Side-chain changes in a minibinder against CymR

The target is the HTH-type transcriptional regulator CymR from Planctomycetota.

Target sequence: MKLSRTVAYAVRATLQLAQLQSEGPVPCSHLASTGKMPERFLLQILRNLVTHGILRSTRGVDGGYALVRPADQISLLEVIEAIEGPYDQSLELGDGLTDDAQNQLREAFLQVTSNTRTQLEAIKLSQLLTPPAM

Starting binder sequence: KKIDFDNIDDDEHSPELFVMMDRYGDEFDEAFEAATAGYSEKEKNKVRDDFFVGFYRAYLEAKAQ

A model of the two together, with the target as the first chain:
């Protein structure tokens, strides 16, 4: 599975926020600099994550972005779906198969997709953090 | 000094920025690294956003053809 650039940056930003969660809101400019992401592009990603209930924003000089829940309560699936939307379960198999073969393949792919979603839901952001040195 | 584009922060641009970077993100990286050859990471951070804005402008101009 290849994640889109937008999803990859969203994951990178939310992991930074999880790592810094005890330090208060983090400005977009800091996330962009640390993560080597264009600031304006990242701003749109962060706004999307706020809209989907992953992040909250705080205005002012000490403002920025933060996770709305502890990192052990936000799944990788939630971050992916905030950007991509729910997986599209429709599958185009072409016209070279019988209807029965198409239905069997479609059911198999739906099962793989369902298993993938379950695995991503089980991965929490806290599981992906690097412990501080010392 | 930032380049002021009308409404690049606007929700109308958000989907198009995603489309561009999902399709041309590798090209963006290659062009940025070429333009900043020999720059430190601190220097790259200072220009990355302005370069992104220019890349997006070129993308829009090419798409309008």
């Amino acid at each position: 599975m290849k994640l889109s650039r937008t999803v990859a940056y969203a994951v990178r930003a939310t992991l930074q926020l999880a790592q810094l969660q005890s330090e208060g809101p983090v400005p977009c400019s800091h996330l962009a600099s640390t993560g080597k992401m264009p600031e304006r592009f990242l701003l749109q990603i962060l706004r999307n994550l706020v809209t989907h209930g992953i992040l909250r924003s705080t205005r002012g000089v000490d403002g920025g972005y933060a996770l709305v829940r502890p990192a052990d309560q936000i799944s990788l699936l939630e971050v992916i779906e905030a950007i991509e939307g729910p997986y599209d379960q429709s599958l185009e198999l072409g016209d070279g198969l019988t209807d029965d073969a198409q239905n069997q393949l479609r059911e198999a792919f739906l099962q793989v997709t369902s298993n993938t979603r379950t695995q991503l839901e089980a991965i929490k952001l806290s599981q992906l953090l690097t412990p501080p040195a010392m | 000094k930032k380049i002021d584009f009308d409404n690049i922060d606007d929700d109308e641009h958000s989907p198009e920025l995603f489309v561009m970077m999902d399709r041309y993100g590798d090209e963006f990286d290659e062009a940025f690294e070429a333009a900043t050859a020999g720059y430190s990471e601190k220097e790259k951070n200072k220009v990355r956003d302005d370069f992104f804005v220019g890349f997006y402008r070129a993308y829009l101009e090419a798409k309008a053809q």

Nothing here was measured at the bench; the structures and all effects on binding are a model's predictions.

1. Aspartate in place of Glu41, in the binder's second helix, is predicted to be neutral. Both acids form a salt bridge with the target's Lys36, so the shorter reach appears sufficient. The starting binder remains the template, the best design so far and the one on which the next is built.

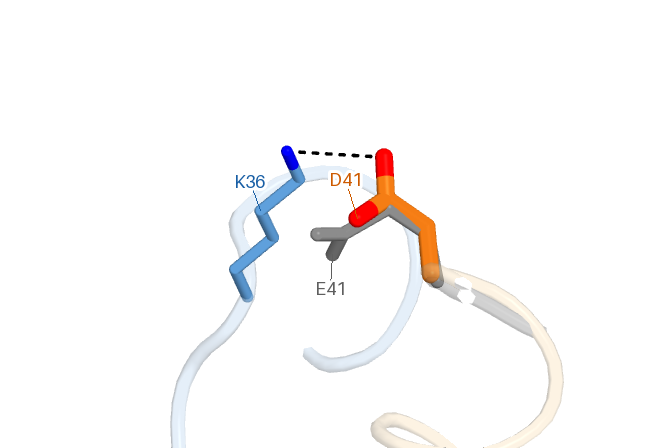
Aspartate (orange, new) in place of binder Glu41 (gray, old), with the target's Lys36 (blue). These views use one predicted model apiece and draw its polar contacts as dashes; the discussion ignores those that don't recur across predictions.

2. With leucine in place of Ser14 and glutamate in place of Arg48, predicted binding is much weaker. In the template, Ser14 on the first helix only grazes the target's Gln44, while Arg48 on the second lies against target Lys36, Met37 and Pro38. The variant cannot be placed reliably on CymR. Reversing the charge at the more engaged position is the likelier cause, but the mutations are not separated.

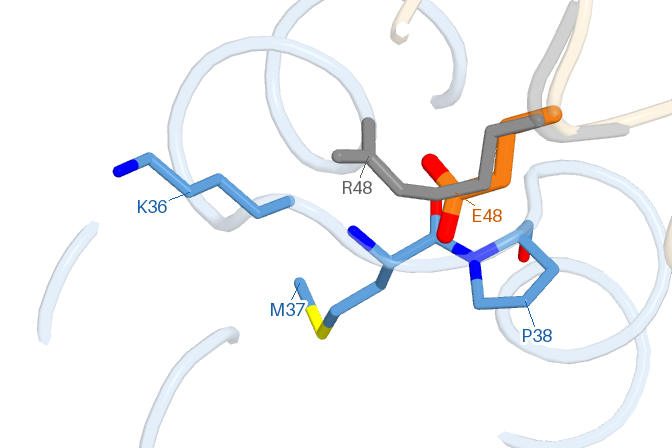
Glutamate in place of Arg48, overlaid on the template's pose, with target Lys36, Met37 and Pro38.

3. Arginine in place of Asp49, on the second helix, underperforms in silico. The aspartate hydrogen-bonds to the backbone of target Glu39 and Arg40 and pairs with the Arg40 side chain. Arginine gives up those bonds and sets one positive charge beside another, which probably explains the decline. The binder's N-terminal loop picks up contacts, but its Leu17 and Val53 lose theirs.

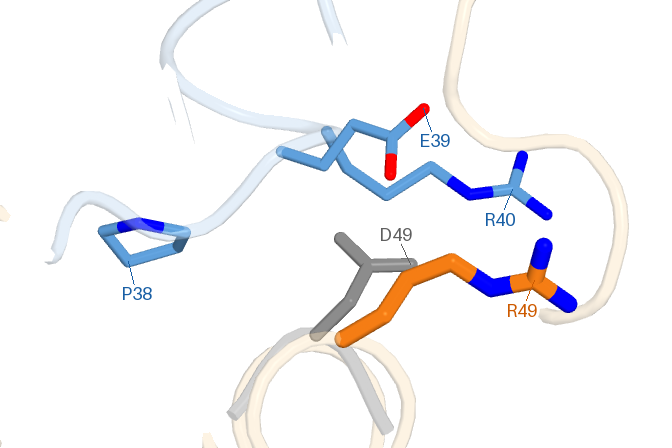
Arginine in place of Asp49, with target Pro38, Glu39 and Arg40.

4. Asparagine in place of Asp49 leaves predicted binding about the same. The amide keeps the hydrogen bonds to the backbone of target Glu39 and Arg40 but cannot form the salt bridge. This suggests that the backbone bonds matter more here than the negative charge. The template keeps its aspartate.

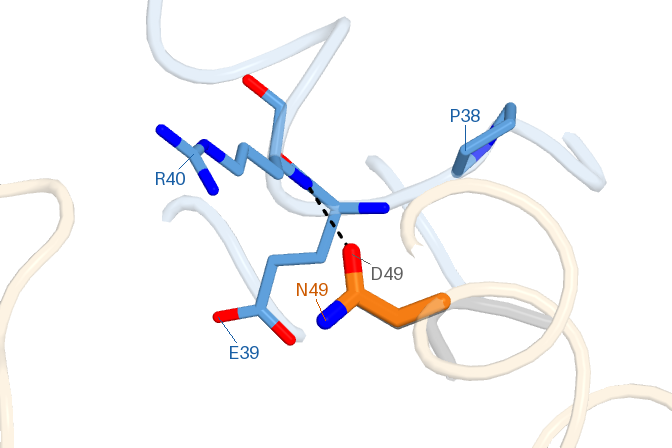
Asparagine in place of Asp49, beside target Pro38, Glu39 and Arg40.

5. Combining aspartate in place of Glu41 with methionine in place of Arg48 is predicted to be deleterious. Asp41 still pairs with the target's Lys36, and Met48 covers target Lys36, Met37 and Pro38 as arginine does. Since Asp41 alone is neutral in the model, methionine is the probable cause, though the contacts do not show why.

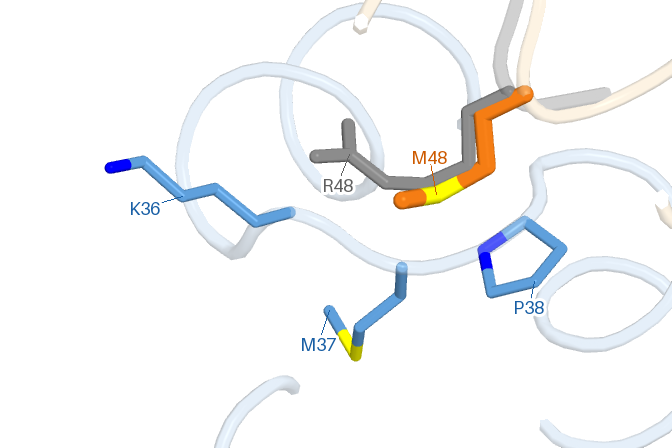
Methionine in place of Arg48, with target Lys36, Met37 and Pro38.

6. The design with glutamate in place of Asp9 and glutamine in place of Asp49 underperforms badly in silico. In the binder's loop, Glu9 gains a salt bridge to target Arg40 and packing against Leu43, but loses a backbone hydrogen bond to target Gln44. Gln49 still bonds to the target backbone, without the salt bridge, and binder Val53 comes off Arg40. Asparagine tolerates the same loss of charge, so the extra length at either position may be what disturbs the fit.

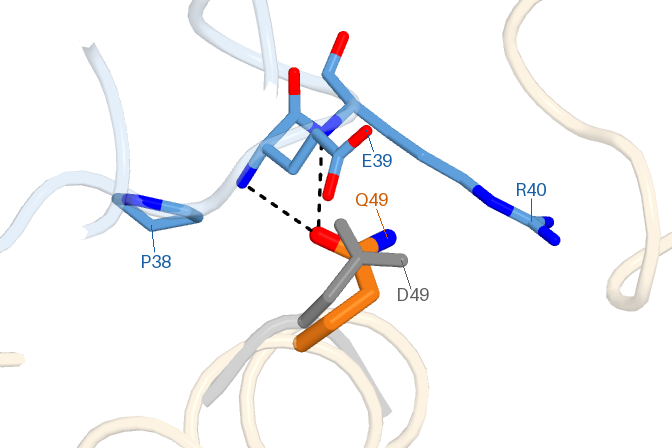
Glutamine in place of Asp49, with target Pro38, Glu39 and Arg40.

7. Tryptophan in place of Arg48 makes predicted binding far weaker. The model finds no dependable arrangement for the complex. A rigid, bulky indole presumably cannot lie along target Lys36, Met37 and Pro38 the way the flexible arginine does.

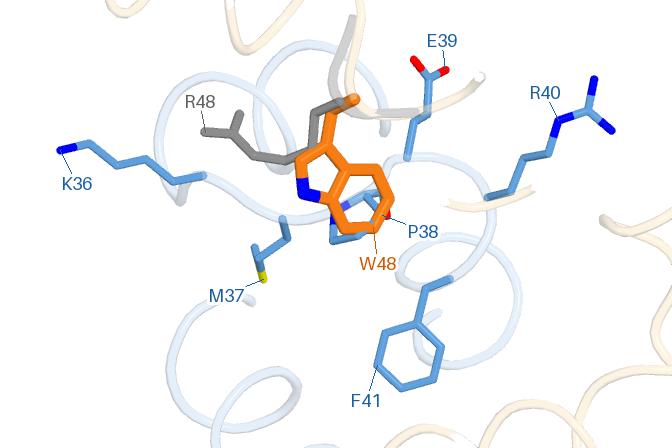
Tryptophan in place of Arg48, overlaid on the template's pose, with the target stretch from Lys36 to Phe41.

8. Proline in place of Asp22, together with tyrosine in place of Phe52, is predicted to be strongly deleterious. In the template, Asp22 hydrogen-bonds to the backbone of target Arg5 and Thr6 and to the Thr6 hydroxyl, while Phe52 rests on target Pro38, Arg40 and Phe41. The variant's placement is uncertain. Proline cannot make those bonds and may distort the first helix, but the tyrosine could also contribute.

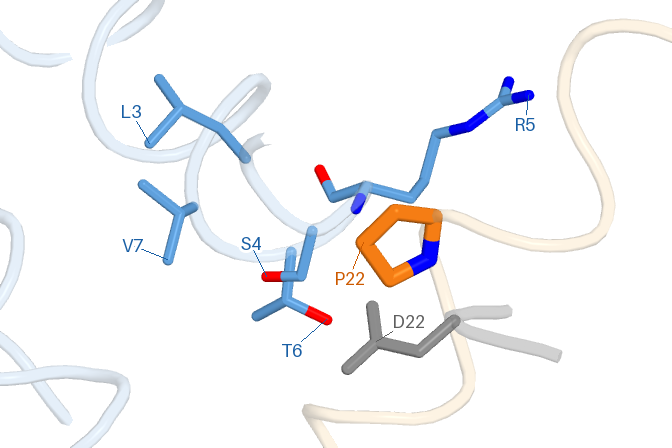
Proline in place of Asp22, overlaid on the template's pose, with the target stretch from Leu3 to Val7.

9. Asparagine in place of Asp22 outperforms the template in silico. It keeps the hydrogen bonds to the backbone and side chain of target Thr6, loses the one to the Arg5 backbone, and now touches target Ser4. A neutral amide may be cheaper to bury than a carboxylate, though the contacts alone do not settle this. The Asn22 design becomes the template.

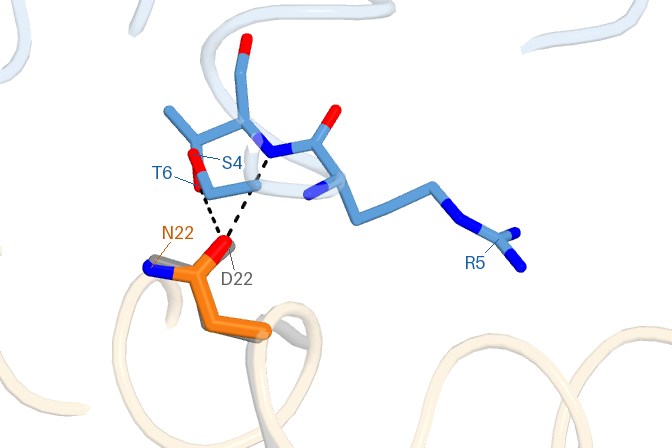
Asparagine in place of Asp22, with target Ser4, Arg5 and Thr6.

10. With serine in place of Met21 and asparagine in place of Asp29, both on the first helix, predicted binding weakens sharply. The template holds target Arg5 through packing from Met21 and a salt bridge from Asp29, and Met21 also reaches target Phe41. No trustworthy complex emerges for the variant. The lost hydrophobic bulk, the lost charge or both could be responsible.

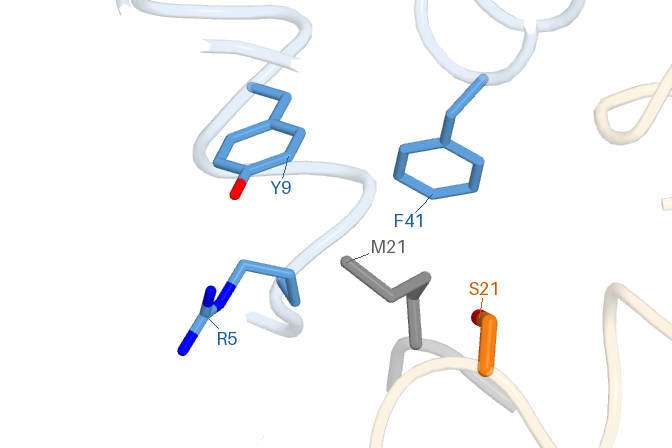
Serine in place of Met21, overlaid on the template's pose, with target Arg5, Tyr9 and Phe41.

11. Glutamate in place of Asp6 plus tyrosine in place of Phe52 underperforms in silico. Binder loop position 6 keeps its backbone hydrogen bond to target Arg40. Tyr52 still sits on target Pro38 and Phe41, and touches Arg40 as well. The contacts offer no clear explanation; burying a hydroxyl in a nonpolar patch may be costly, but the tyrosine is not tested alone.

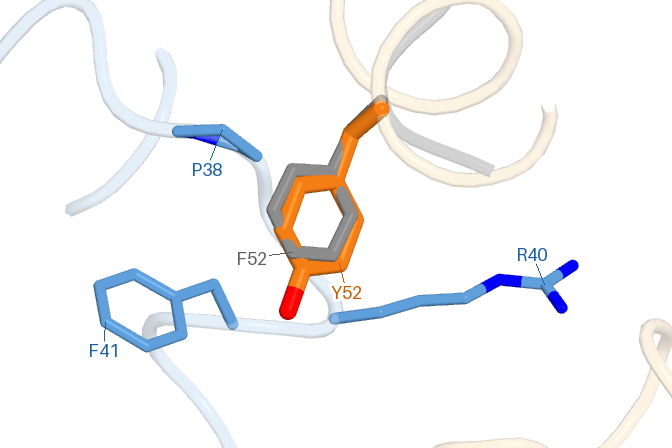
Tyrosine in place of Phe52, with target Pro38, Arg40 and Phe41.

12. Serine in place of Asp11, together with tryptophan in place of Leu17, is predicted to be beneficial. On the first helix, Leu17 reaches only target Phe41, whereas the indole spans Arg40, Phe41 and Gln44. Asp11 just brushes target Gln44, and Ser11 makes no lasting contact. Elsewhere, binder Asp10 and Phe52 engage target Arg40 and binder Met21 meets target Tyr9, while binder Phe5 and Ser14 lose hydrogen bonds. The broader aromatic surface is a plausible source of the gain, although serine may share the credit. Both mutations enter the template.

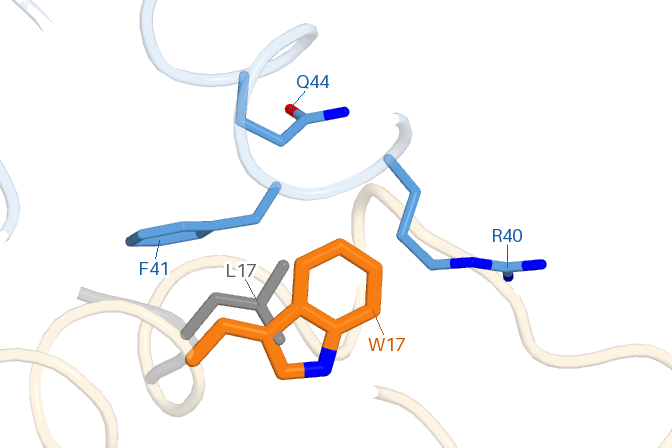
Tryptophan in place of Leu17, with target Arg40, Phe41 and Gln44.

13. Tryptophan in place of Met21 gives much weaker predicted binding. The ring retains methionine's contacts with target Arg5, Tyr9 and Phe41 and adds Pro38. On the binder's second helix, however, Asp49 loses its salt bridge to target Arg40 and Phe52 no longer rests on that residue. The added bulk probably crowds a space that methionine already fills.

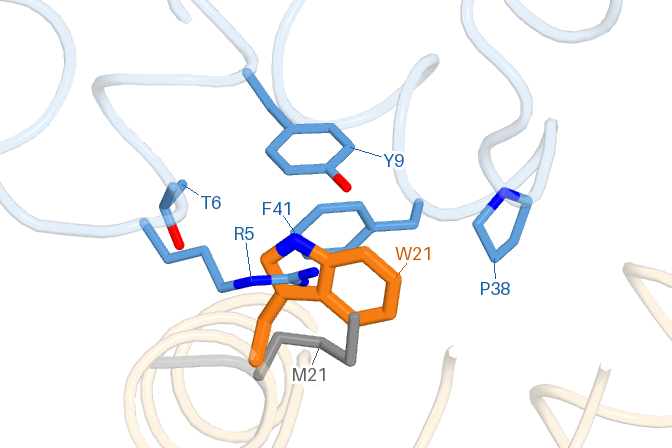
Tryptophan in place of Met21, with target Arg5, Thr6, Tyr9, Pro38 and Phe41.

14. A design carrying threonine in place of Asn45 and aspartate in place of Phe52 underperforms by a wide margin in silico. In the template, Asn45 hydrogen-bonds to target Ser33, and Phe52 covers target Pro38, Arg40 and Phe41. The model cannot dock the variant with confidence. A small acid seems a poor substitute for a ring on that largely nonpolar surface, though threonine may add to the cost.

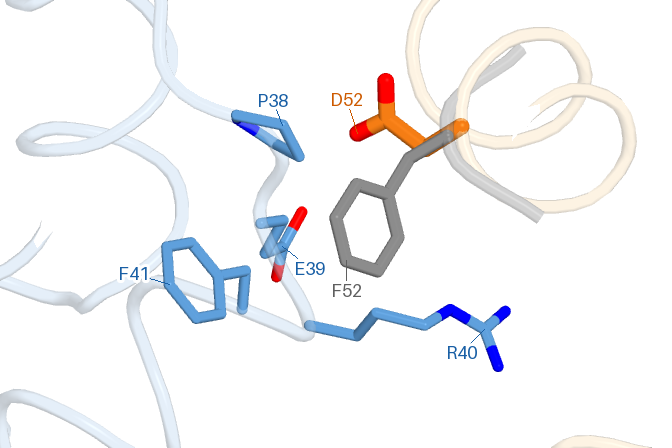
Aspartate in place of Phe52, overlaid on the template's pose, with target Pro38, Glu39, Arg40 and Phe41.

15. Isoleucine in place of Phe18 and glutamate in place of Ala37 are together predicted to be strongly deleterious. From the first helix, Phe18 nestles among target Thr6, Phe41, Gln44 and Ile45; isoleucine reaches only Phe41 and Gln44. Binder Ser14 and Trp17 also leave Gln44, and binder Asp10 loses its salt bridge. Position 37, in a binder loop, has no consistent contact either way, so suspicion falls mainly on the isoleucine.

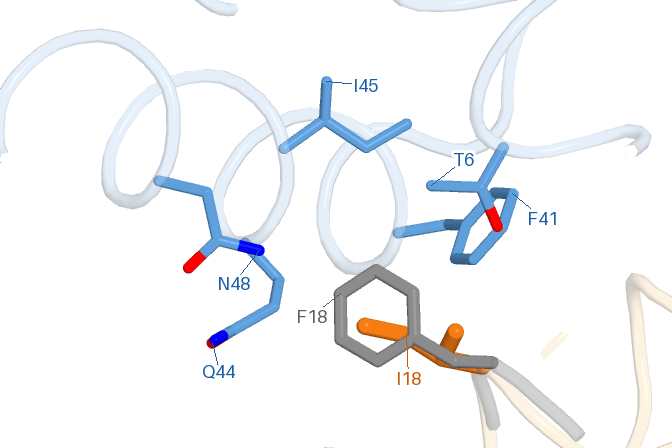
Isoleucine in place of Phe18, with target Thr6, Phe41, Gln44, Ile45 and Asn48.

16. With glutamate in place of Gly25, on the first helix, predicted binding is weaker. Glycine hydrogen-bonds to target Arg5 through its backbone. Glutamate makes salt bridges to target Lys2 and Arg5, but binder Asp26 loses its own bridge to Arg5, and binder Met21 leaves target Tyr9. The new side chain seems to displace interactions worth more than those it brings.

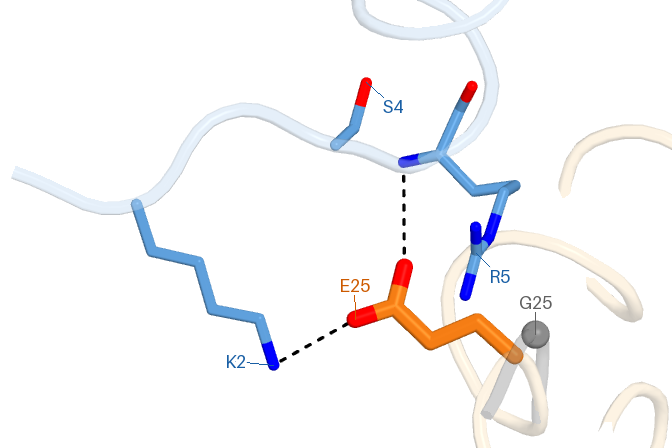
Glutamate in place of Gly25, with target Lys2, Ser4 and Arg5.

17. Leucine in place of Asp10 with alanine in place of Phe18 underperforms in silico. Leu10 trades the salt bridge to target Arg40 for simple packing, and Ala18 touches only target Phe41. Binder Trp17 also loses target Gln44, and binder Asn45 its bond to target Ser33. Either mutation could be responsible. The penalty is smaller than in the isoleucine design, so side-chain size at position 18 is unlikely to be the whole story.

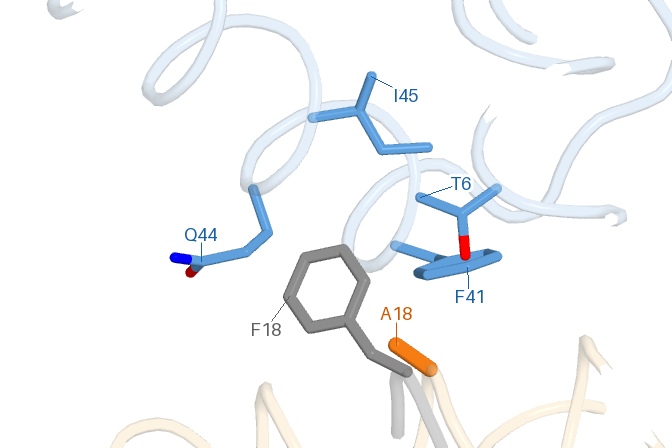
Alanine in place of Phe18, with target Thr6, Phe41, Gln44 and Ile45.

18. Tyrosine in place of Phe18, paired with glutamate in place of Lys42, is predicted to be neutral. The ring still meets target Thr6, Phe41 and Ile45, and now hydrogen-bonds to the backbone of target Gln44. Neither residue at position 42, on the binder's second helix, steadily engages CymR. Keeping the aromatic ring apparently preserves the fit, and the template is unchanged.

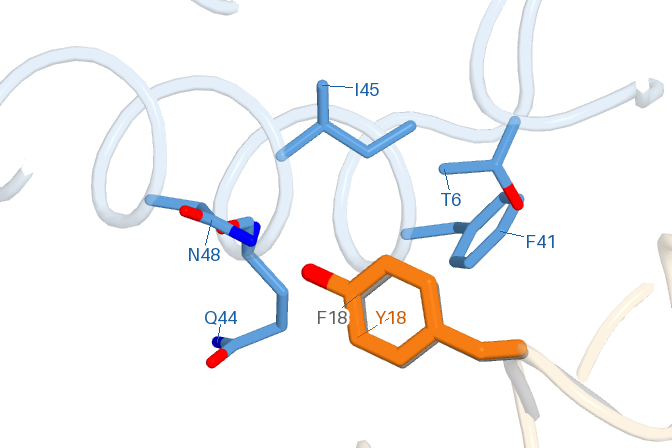
Tyrosine in place of Phe18, with target Thr6, Phe41, Gln44, Ile45 and Asn48.

19. Asparagine in place of Phe18 greatly weakens predicted binding. The binder shifts, and Asn18, away from the ring's former partners, only skims target Pro38. Binder Asp10, Met21 and Asn45 lose their respective interactions with target Arg40, Tyr9 and Ser33. As a single mutation, this is the clearest sign that the ring helps seat the whole binder.

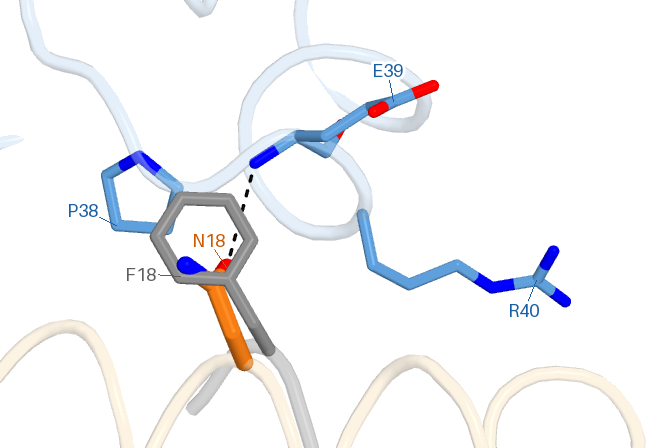
Asparagine in place of Phe18, with the template overlaid on the new pose, beside target Pro38, Glu39 and Arg40.

The best binder overall is design 12, which far outperforms the start in silico. It carries serine in place of Asp11, tryptophan in place of Leu17 and asparagine in place of Asp22.

Final binder sequence: KKIDFDNIDDSEHSPEWFVMMNRYGDEFDEAFEAATAGYSEKEKNKVRDDFFVGFYRAYLEAKAQ

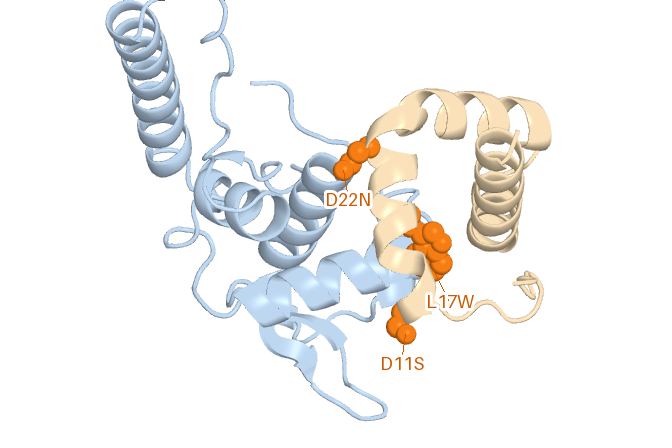
The final complex, with CymR in pale blue, the binder in pale orange and the side chains that differ from the start as orange spheres.

The predictions favor a binder that surrounds the target's Phe41 with well-fitted hydrophobic side chains: phenylalanine or tyrosine at 18, methionine at 21, phenylalanine at 52, and tryptophan at 17, which is tested only alongside Ser11. Around this core they favor short polar residues that bond to the target's backbone, namely asparagine at 22 for Thr6, and aspartate or asparagine at 49 for Glu39 and Arg40. Arginine is preferred at 48, along target Lys36 to Pro38, and glycine over glutamate at 25. In the modelled complex, binder acids meet the target's basic residues: Asp10 with Arg40, Asp26 and Asp29 with Arg5, and either acid at 41 with Lys36.

The predictions argue against tryptophan at binder positions 21 or 48, a positive charge at 49 and a small polar residue at 18. Proline at 22, serine at 21, and tyrosine or aspartate at 52 also look unfavorable, although each is seen only with a second mutation.